The binder covers a patch of helix, loop and strand where exposed aromatic side chains, a methionine and a valine lie among charged and polar groups. This surface belongs to a CREG-like beta-barrel domain-containing protein from a Candidatus Rokubacteria bacterium, and the binder is a helical miniprotein of 91 residues. None of these designs has been made or assayed, so every structure and outcome is a computed prediction.

Target sequence: MSPPPAAPQPSYAERARKLVQLAPAGMLSTVSRRHAGHPFGSVMPYALDEQGTPLFLISAMAVHTQNLEADPRASLLVTPPDWSDNPLAGERVTLMGRAARVADDRQSVARAAYLDRHPEASQWADFGDFGFWWLEVADIYYVGGFGSMGWVTPAEYATARP

Starting binder: NKFLKVLTKFLLKLYKEYKKSGGDDREKLEELIEEFAELRQIAFALIFNGGSSKDLKEVFKLLKDIIKRAKKIVGDDSDEFDEFEEVLKEF

A model of the two together, with the target as the first chain:
């Protein structure tokens, strides 16, 4: 008796890329300016570039933006849309890195990428207090729903296809 | 969206007053700015991603309360504050 060969399993990088493509928002952690050194959490809609780099559209007036001005270190926790049914059994990924403002010569590319994913943001993207920021990913931790888990390098993440 | 433009105009006005302020008033205005920005983001979500009219009315009630608290701090009875309150009554 010979069982059929198992289908190839997607890598943790591929699973991470699929998850970030699927989810419309994540939980952004920033370093609090007000309570120095403490993590501060925000719900954060994001878009992606072709390498899976998160892109944010955020107001200069927001607490998380003031935090990033003071300390650019951040992480983005991403879960599937139905994560709350059984939170610890579900898939998740943490993207860690440094946030940076989108350069002036990249503004129209960032705007197009963000509005493709969040077309409603055309209603506020041009307000004078909003700006685009990338999360420049330095490391990734992936947890699958079946006990699979591990670190993913930025190179593996960037080159994996969702 | 007319309401989102009015909210943003008010937020920028509040920031201008914050820049002129000092001491305790500056700290209070900073906190009001942060609250207003957060509530504006909730309003974006309720308007464009589907929310109850009850929830949106509550958000605008809270935004009106921030306007009242800001007027108390800056002492400004300008037409701009009245305009913001009038537009928000439509909700």
């Amino acid at each position: 008796m010979s069982p059929p060969p198992a289908a190839p399993q997607p890598s943790y990088a591929e699973r991470a890329r699929k998850l970030v493509q699927l989810a419309p928002a994540g939980m952004l952690s920033t370093v609090s300016r007000r309570h120095a050194g403490h993590p501060f959490g925000s719900v954060m809609p994001y878009a992606l570039d072709e390498q899976g780099t998160p892109l944010f559209l955020i107001s200069a007036m927001a607490v998380h933006t003031q935090n990033l001005e003071a300390d650019p270190r951040a992480s983005l926790l991403v879960t599937p849309p139905d994560w709350s049914d059984n939170p610890l059994a579900g898939e998740r990924v943490t993207l860690m890195g440094r946030a940076a403002r989108v350069a002036d010569d990249r503004q129209s590319v960032a705007r197009a990428a963000y509005l493709d994913r969040h077309p409603e943001a055309s209603q506020w993207a041009d307000f004078g207090d909003f700006g685009f920021w990338w999360l420049e990913v330095a490391d990734i931790y992936y947890v699958g729903g079946f006990g699979s888990m591990g670190w993913v390098t930025p190179a593996e993440y960037a080159t994996a296809r969702p | 969206n007319k309401f989102l433009k009015v909210l943003t105009k008010f937020l920028l006005k509040l920031y201008k007053e914050y820049k002129k302020s000092g001491g305790d008033d500056r700290e209070k205005l900073e906190e009001l700015i942060e609250e207003f920005a957060e509530l504006r983001q909730i309003a974006f979500a309720l308007i464009f991603n589907g929310g109850s009219s009850k929830d949106l009315k509550e958000v605008f009630k809270l935004l009106k309360d921030i306007i009242k608290r800001a007027k108390k701090i800056v002492g400004d009875d300008s037409d701009e504050f009245d305009e913001f309150e009038e537009v928000l009554k439509e909700f």

Each candidate is built from, and compared with, the best design so far, called the reference. The starting binder is the first reference.

## Candidate 1: positions 37 and 40

On the binder's second helix, Ala37 rests against the target's Met61, while Arg40 forms a salt bridge with the target's Asp129 and leans on Phe130. What does A37W + R40N do?

It is predicted to bind much worse, and no reliable bound arrangement emerges. Tryptophan may be too large for the alanine's space, and asparagine has neither arginine's reach nor its charge. Either could be responsible.

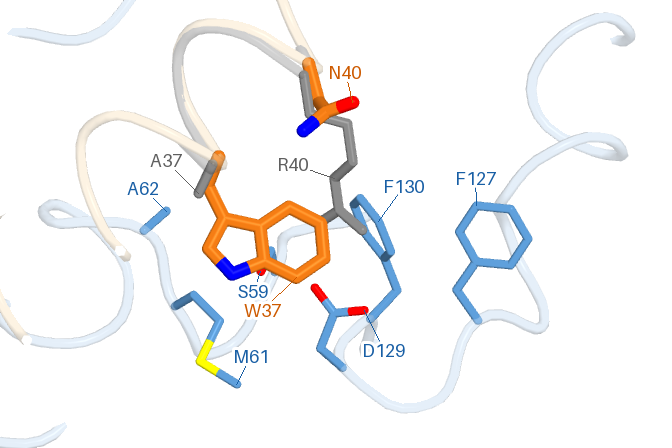
A37W + R40N laid onto the earlier pose near Met61, Asp129 and Phe130, with old side chains in gray, new ones in orange and target residues in blue. Here and below, any dashes link polar atoms that lie close in one sampled model; the description keeps to bonds found in a majority of the models.

## Candidate 2: positions 30 and 48

The binder's Glu30 pairs with the target's Arg33, and Phe48, late in the second helix, lies against the target's Glu120, Gln123 and Trp124. How does E30D + F48L compare?

Computed binding goes down. Asp30 keeps the salt bridge, but Leu48 reaches only Trp124. The binder's Asn1 also loses its backbone hydrogen bond to Gln123, although Arg40 gains a hydrogen bond to the target's Ser59. Losing the broad aromatic ring is the likelier cost.

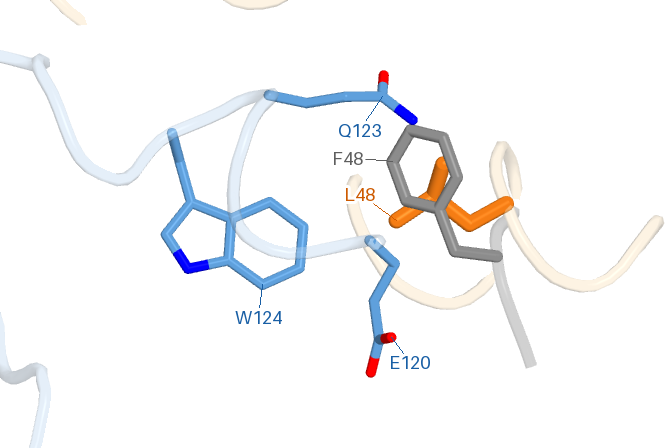
F48L beside the target's Glu120, Gln123 and Trp124.

## Candidate 3: positions 15 and 40

Tyr15, on the binder's first helix, touches the target's Met61, and Arg40 still pairs with Asp129. What follows from Y15F + R40M?

The pair is predicted to weaken binding greatly, leaving no trustworthy pose. Phenylalanine removes only a hydroxyl, whereas methionine gives up the positive charge. Together with the first candidate, this casts suspicion on the loss of Arg40.

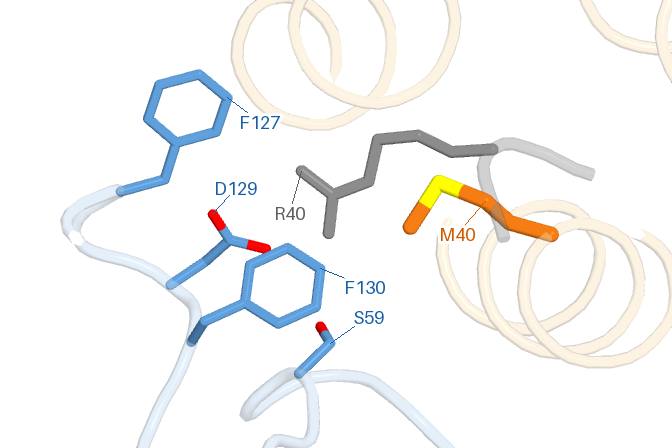
R40M near the target's Ser59, Phe127, Asp129 and Phe130.

## Candidate 4: positions 4 and 44

Leu4 of the first helix touches the target's Phe127. Phe44 of the second sits against the target's aromatic cluster of Trp124, Phe127 and Phe130. How does L4I + F44L fare?

It underperforms in silico. Ile4 still meets Phe127, but Leu44 retains only Trp124. A leucine probably cannot span the cluster as a flat ring does.

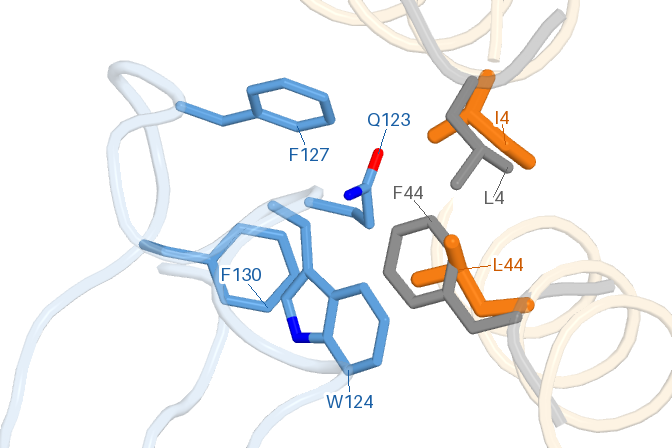
L4I + F44L among the target's Trp124, Phe127 and Phe130.

## Candidate 5: positions 34 and 41

On the second helix, Glu34 lies against the target's Val63, and Gln41 only grazes Phe130. What is the effect of E34Q + Q41M?

This candidate is predicted to bind better and becomes the reference. Gln34 stays on Val63 and adds a hydrogen bond to the target's Gln66, while Met41 settles onto Phe130. A neutral amide can both donate and accept hydrogen bonds, and a flexible, nonpolar methionine suits an aromatic face, so both may contribute.

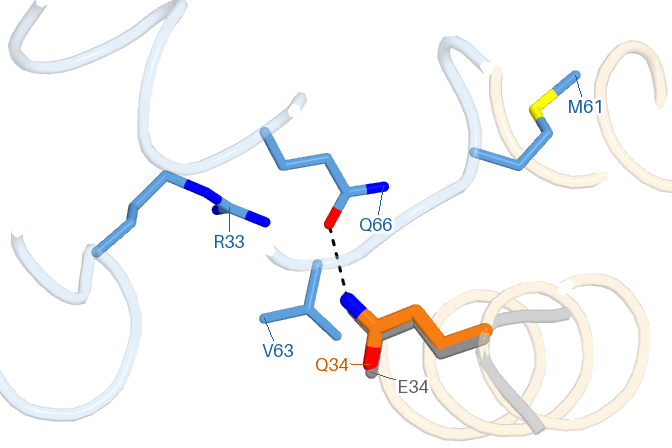
E34Q near the target's Val63 and Gln66.

## Candidate 6: positions 34 and 48

The binder's Gln34 now touches Val63 and bonds to Gln66, while Phe48 covers Glu120, Gln123 and Trp124. Where does Q34E + F48Q lead?

Computed binding falls. Glu34 keeps Val63 but loses the bond to Gln66. Gln48 touches Glu120 and hydrogen-bonds to Gln123, yet leaves Trp124. The new polar contact apparently does not repay what the two positions give up.

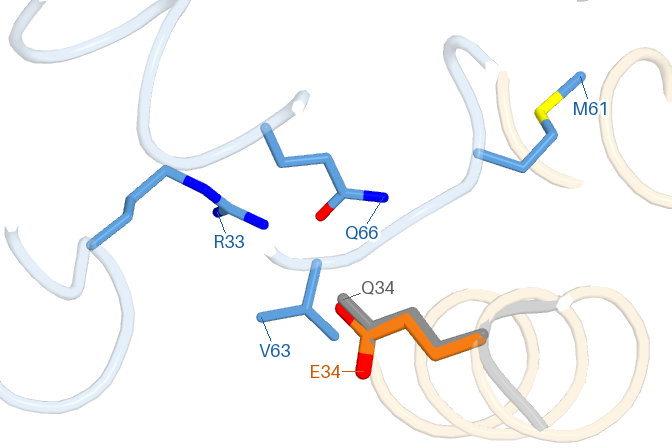
Q34E beside the target's Val63 and Gln66.

## Candidate 7: positions 48 and 49

Just past Phe48 and its contacts with Glu120, Gln123 and Trp124, the binder's loop residue Asn49 brushes the target's Glu120. What happens with F48L + N49F, which moves the ring one position along?

The change is predicted to be very harmful. Leu48 now meets the target's Pro45, His118 and Trp124, and Phe49 meets Pro24 and Pro45. The binder's Asn1 and Leu4 gain contacts around Gln123, but its Glu31 loses a salt bridge to the target's Arg34. Such scattered changes suggest that the binder shifts into a less favorable position.

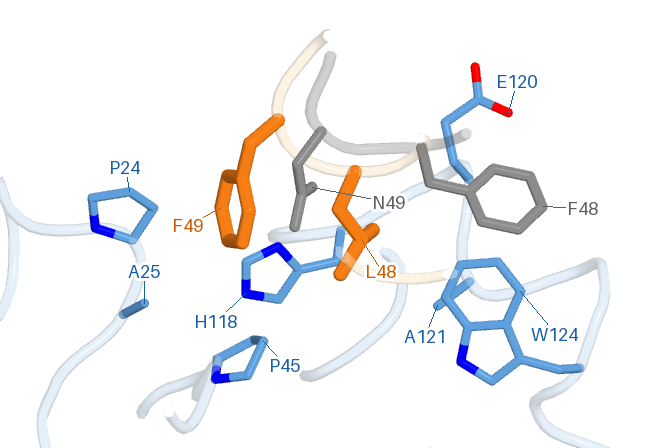
F48L + N49F, with the old binder laid onto the new pose, near the target's Pro24, Pro45, His118, Glu120 and Trp124.

## Candidate 8: positions 4 and 33

The binder's Leu4 touches Phe127, and Ile33 on its second helix touches Met61. What comes of shortening both with L4A + I33V?

The candidate outperforms the reference in silico and replaces it. Ala4 and Val33 keep the same partners. Elsewhere, Met41 gains Trp124, and Asn49 takes over the Glu120 contact from Phe48. Smaller side chains may let the helices seat more comfortably, though the contacts do not show which substitution matters.

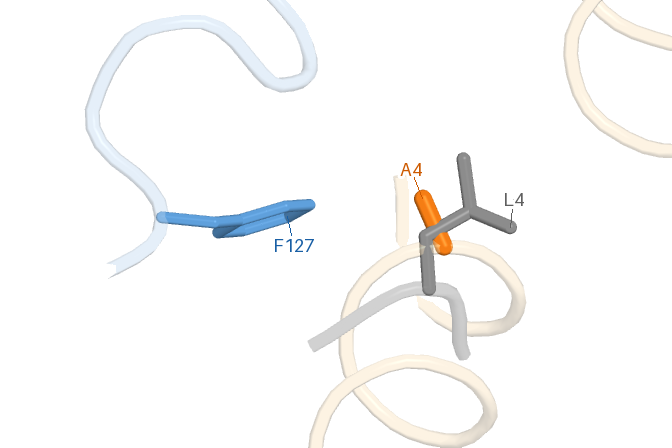
L4A next to the target's Phe127.

## Candidate 9: positions 34 and 40

The binder's Gln34 engages Val63 and Gln66, and its Arg40 engages Asp129 and Phe130. How does Q34Y + R40E perform?

Computed binding drops sharply. Tyr34 hydrogen-bonds to the target's Arg33 and lies against Ala62, Val63 and Gln66, but Glu40 puts a negative charge beside Asp129. Repulsion in place of a salt bridge is the probable cause, in keeping with the earlier replacements of Arg40. The tyrosine's own effect cannot be separated out.

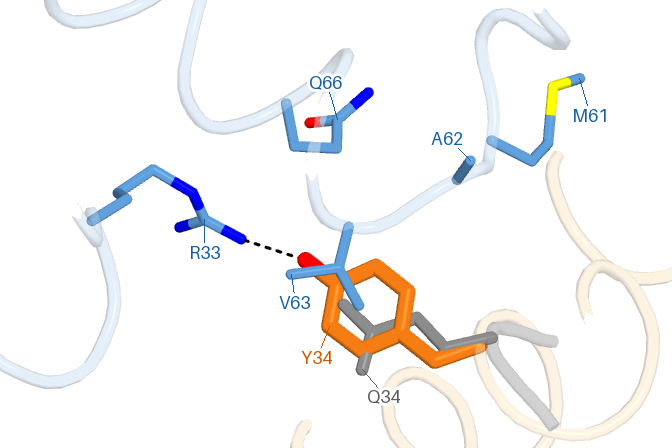
Q34Y among the target's Arg33, Ala62, Val63 and Gln66.

## Candidate 10: positions 41 and 49

The binder's Met41 rests on Trp124 and Phe130, and Asn49 rests on Glu120. What does M41A + N49Y bring?

It is predicted to bind worse. Tyr49 touches both Glu120 and Trp124, but Ala41 has no lasting contact with the target. A contact that the reference makes between the binder's Leu12 and the target's Asp129 also disappears. Extra bulk in the loop seems not to compensate for an emptied position 41.

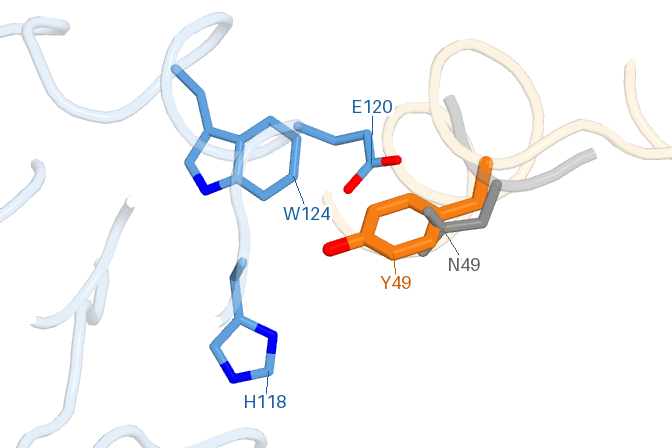
N49Y near the target's Glu120 and Trp124.

## Candidate 11: positions 8 and 48

Thr8 on the first helix touches the target's Phe127, and Phe48 now lies on Gln123 and Trp124. How does T8I + F48Y turn out?

It underperforms badly in silico. Ile8 keeps Phe127, and Tyr48 keeps its partners while adding Glu120. The binder's Ala37 and Arg40 pick up Ala62 and Ser59, but its Lys5, Leu12 and Asn49 lose Phe127, Asp129 and Glu120, respectively. Added bulk may nudge the first helix out of place, although the contacts hardly explain so large a decline.

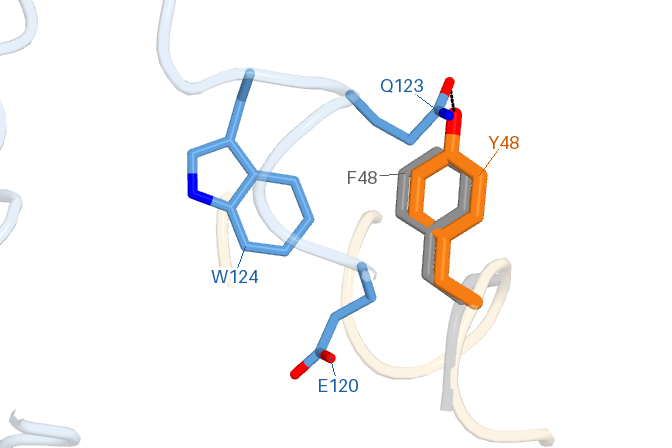
F48Y beside the target's Glu120, Gln123 and Trp124.

## Candidate 12: positions 5 and 31

Lys5 on the first helix lies against the target's Phe127, and Glu31 on the second pairs with the target's Arg34. What is the result of K5N + E31D?

The pair is predicted to be harmless but brings no clear gain, so the reference stays. Asn5 only skims Phe127, Asp31 keeps the salt bridge, and the binder's Glu27 also pairs with Arg34. That flexible arginine can presumably accommodate either acid.

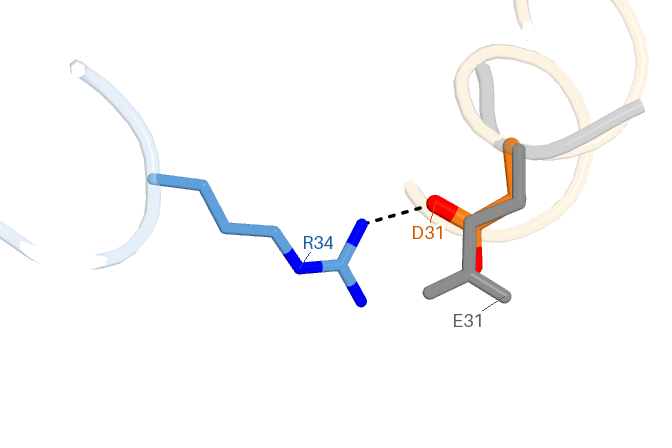
E31D facing the target's Arg34.

## Candidate 13: positions 11 and 27

Leu11 on the first helix touches the target's Met61, while Glu27 on the second makes only glancing contact with Arg34. What does L11K + E27V do?

It is predicted to weaken binding substantially. Lys11 keeps Met61 and forms a salt bridge with Asp129, and Val27 has no persistent partner. Ala37 and Arg40 again pick up Ala62 and Ser59, while Lys5 loses Phe127, Leu12 loses Asp129 and Phe44 loses Phe130. A charge in this largely nonpolar spot may disturb more packing than its salt bridge is worth, though Val27 could share the blame.

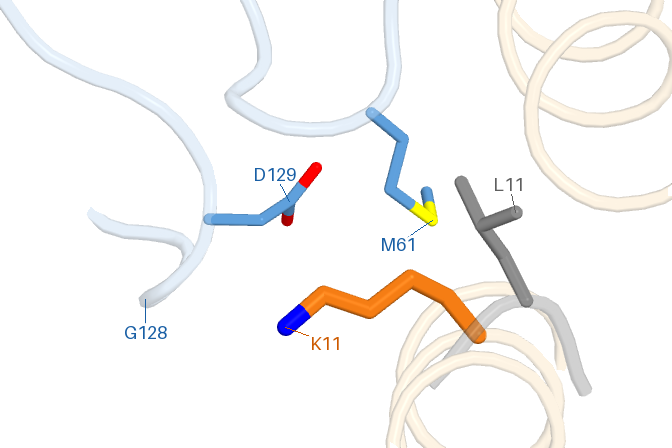
L11K near the target's Met61 and Asp129.

## Candidate 14: positions 7, 15 and 88

The binder's Tyr15 touches Met61, whereas Leu7 in the first helix and Leu88 in the fourth make no regular contact with the target. How does L7M + Y15D + L88I compare?

Computed binding goes up, and this becomes the reference. Asp15 still touches Met61, and Met7 and Ile88 remain off the interface. The contacts do not explain the gain, but position 15 evidently does not need a ring.

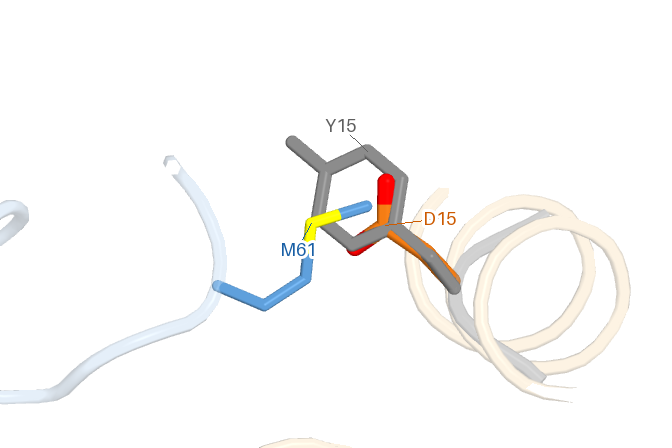
Y15D beside the target's Met61.

## Candidate 15: positions 31 and 72

The binder's Glu31 pairs with Arg34, and Lys72 on its third helix has no stable target contact. What happens with E31D + K72E?

Predicted binding is essentially unchanged, and the reference is kept. Asp31 again preserves the salt bridge, and Glu72 stays clear of the target, which is probably why reversing its charge matters little.

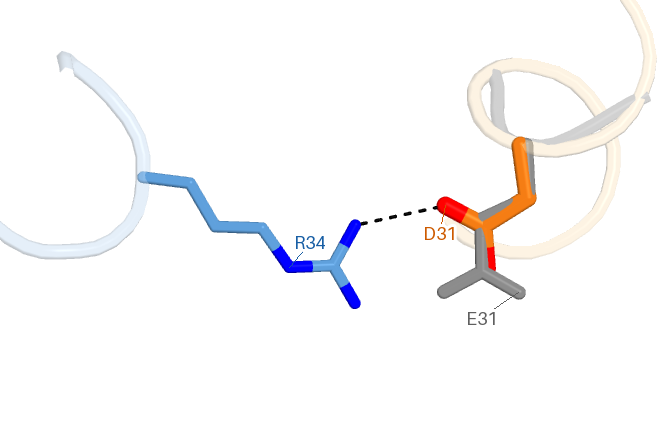
E31D with the target's Arg34.

## Candidate 16: positions 12, 41 and 48

The binder's Leu12 touches Asp129, Met41 touches Trp124 and Phe130, and Phe48 touches Gln123 and Trp124. How does L12I + M41Y + F48V fare?

The combination is predicted to be harmful. Ile12 comes away from the target, Tyr41 keeps only Trp124, and Val48 trades Gln123 for Glu120, which Asn49 no longer touches. The loss may be shared among the three, with a rigid tyrosine fitting less well than methionine and valine covering less than phenylalanine.

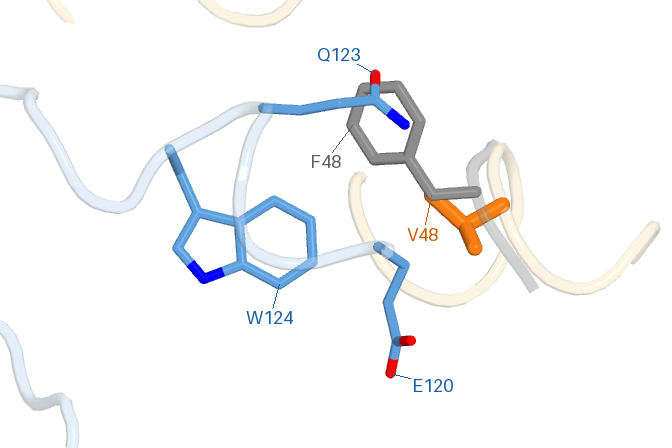
F48V near the target's Glu120, Gln123 and Trp124.

## The resulting design

Candidate 14 is the best overall, carrying E34Q + Q41M, L4A + I33V and L7M + Y15D + L88I. It is predicted to bind far better than the starting binder, and its interface is modelled with confidence.

Final sequence: NKFAKVMTKFLLKLDKEYKKSGGDDREKLEELVQEFAELRMIAFALIFNGGSSKDLKEVFKLLKDIIKRAKKIVGDDSDEFDEFEEVIKEF

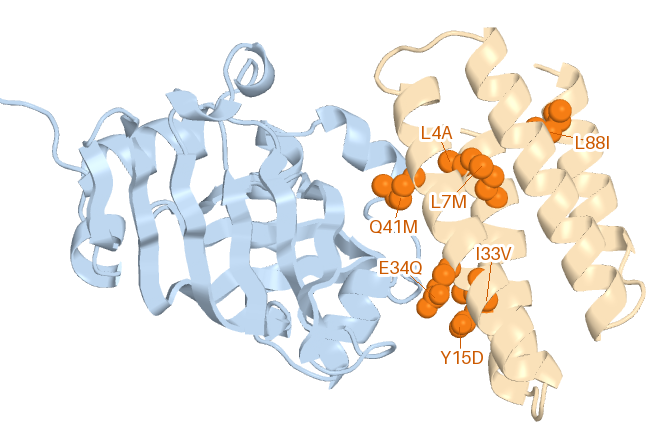
The final complex, with the target in pale blue, the binder in pale orange and the side chains that differ from the start as orange spheres.

## What this target wants

Because substitutions always come in groups, these preferences are inferred from patterns. The predictions most strongly favor the binder's Arg40 opposite the target's Asp129: every candidate that replaces it has much lower computed binding. Around the target's Trp124, Phe127 and Phe130, they favor a flexible nonpolar Met41 and an aromatic Phe44, with Phe48 covering Gln123 and Trp124. No candidate with leucine, glutamine, tyrosine or valine at position 48 matches its reference.

Around the target's Met61, the favored binder residues are the nonpolar Leu11, Val33 and Ala37, while position 15 accepts aspartate. Small Ala4 and Thr8 suit Phe127, and the amide of Gln34 suits Val63 and Gln66. Acids at binder positions 30 and 31 complement the target's Arg33 and Arg34, with either glutamate or aspartate serving at 31.

The predictions argue against a neutral or negative residue at position 40 and against giving up aromatic coverage at 44 or 48. They also suggest caution with a charge at 11 or extra bulk at 8, 37 or 49. A new contact appears to help only when the surrounding packing survives.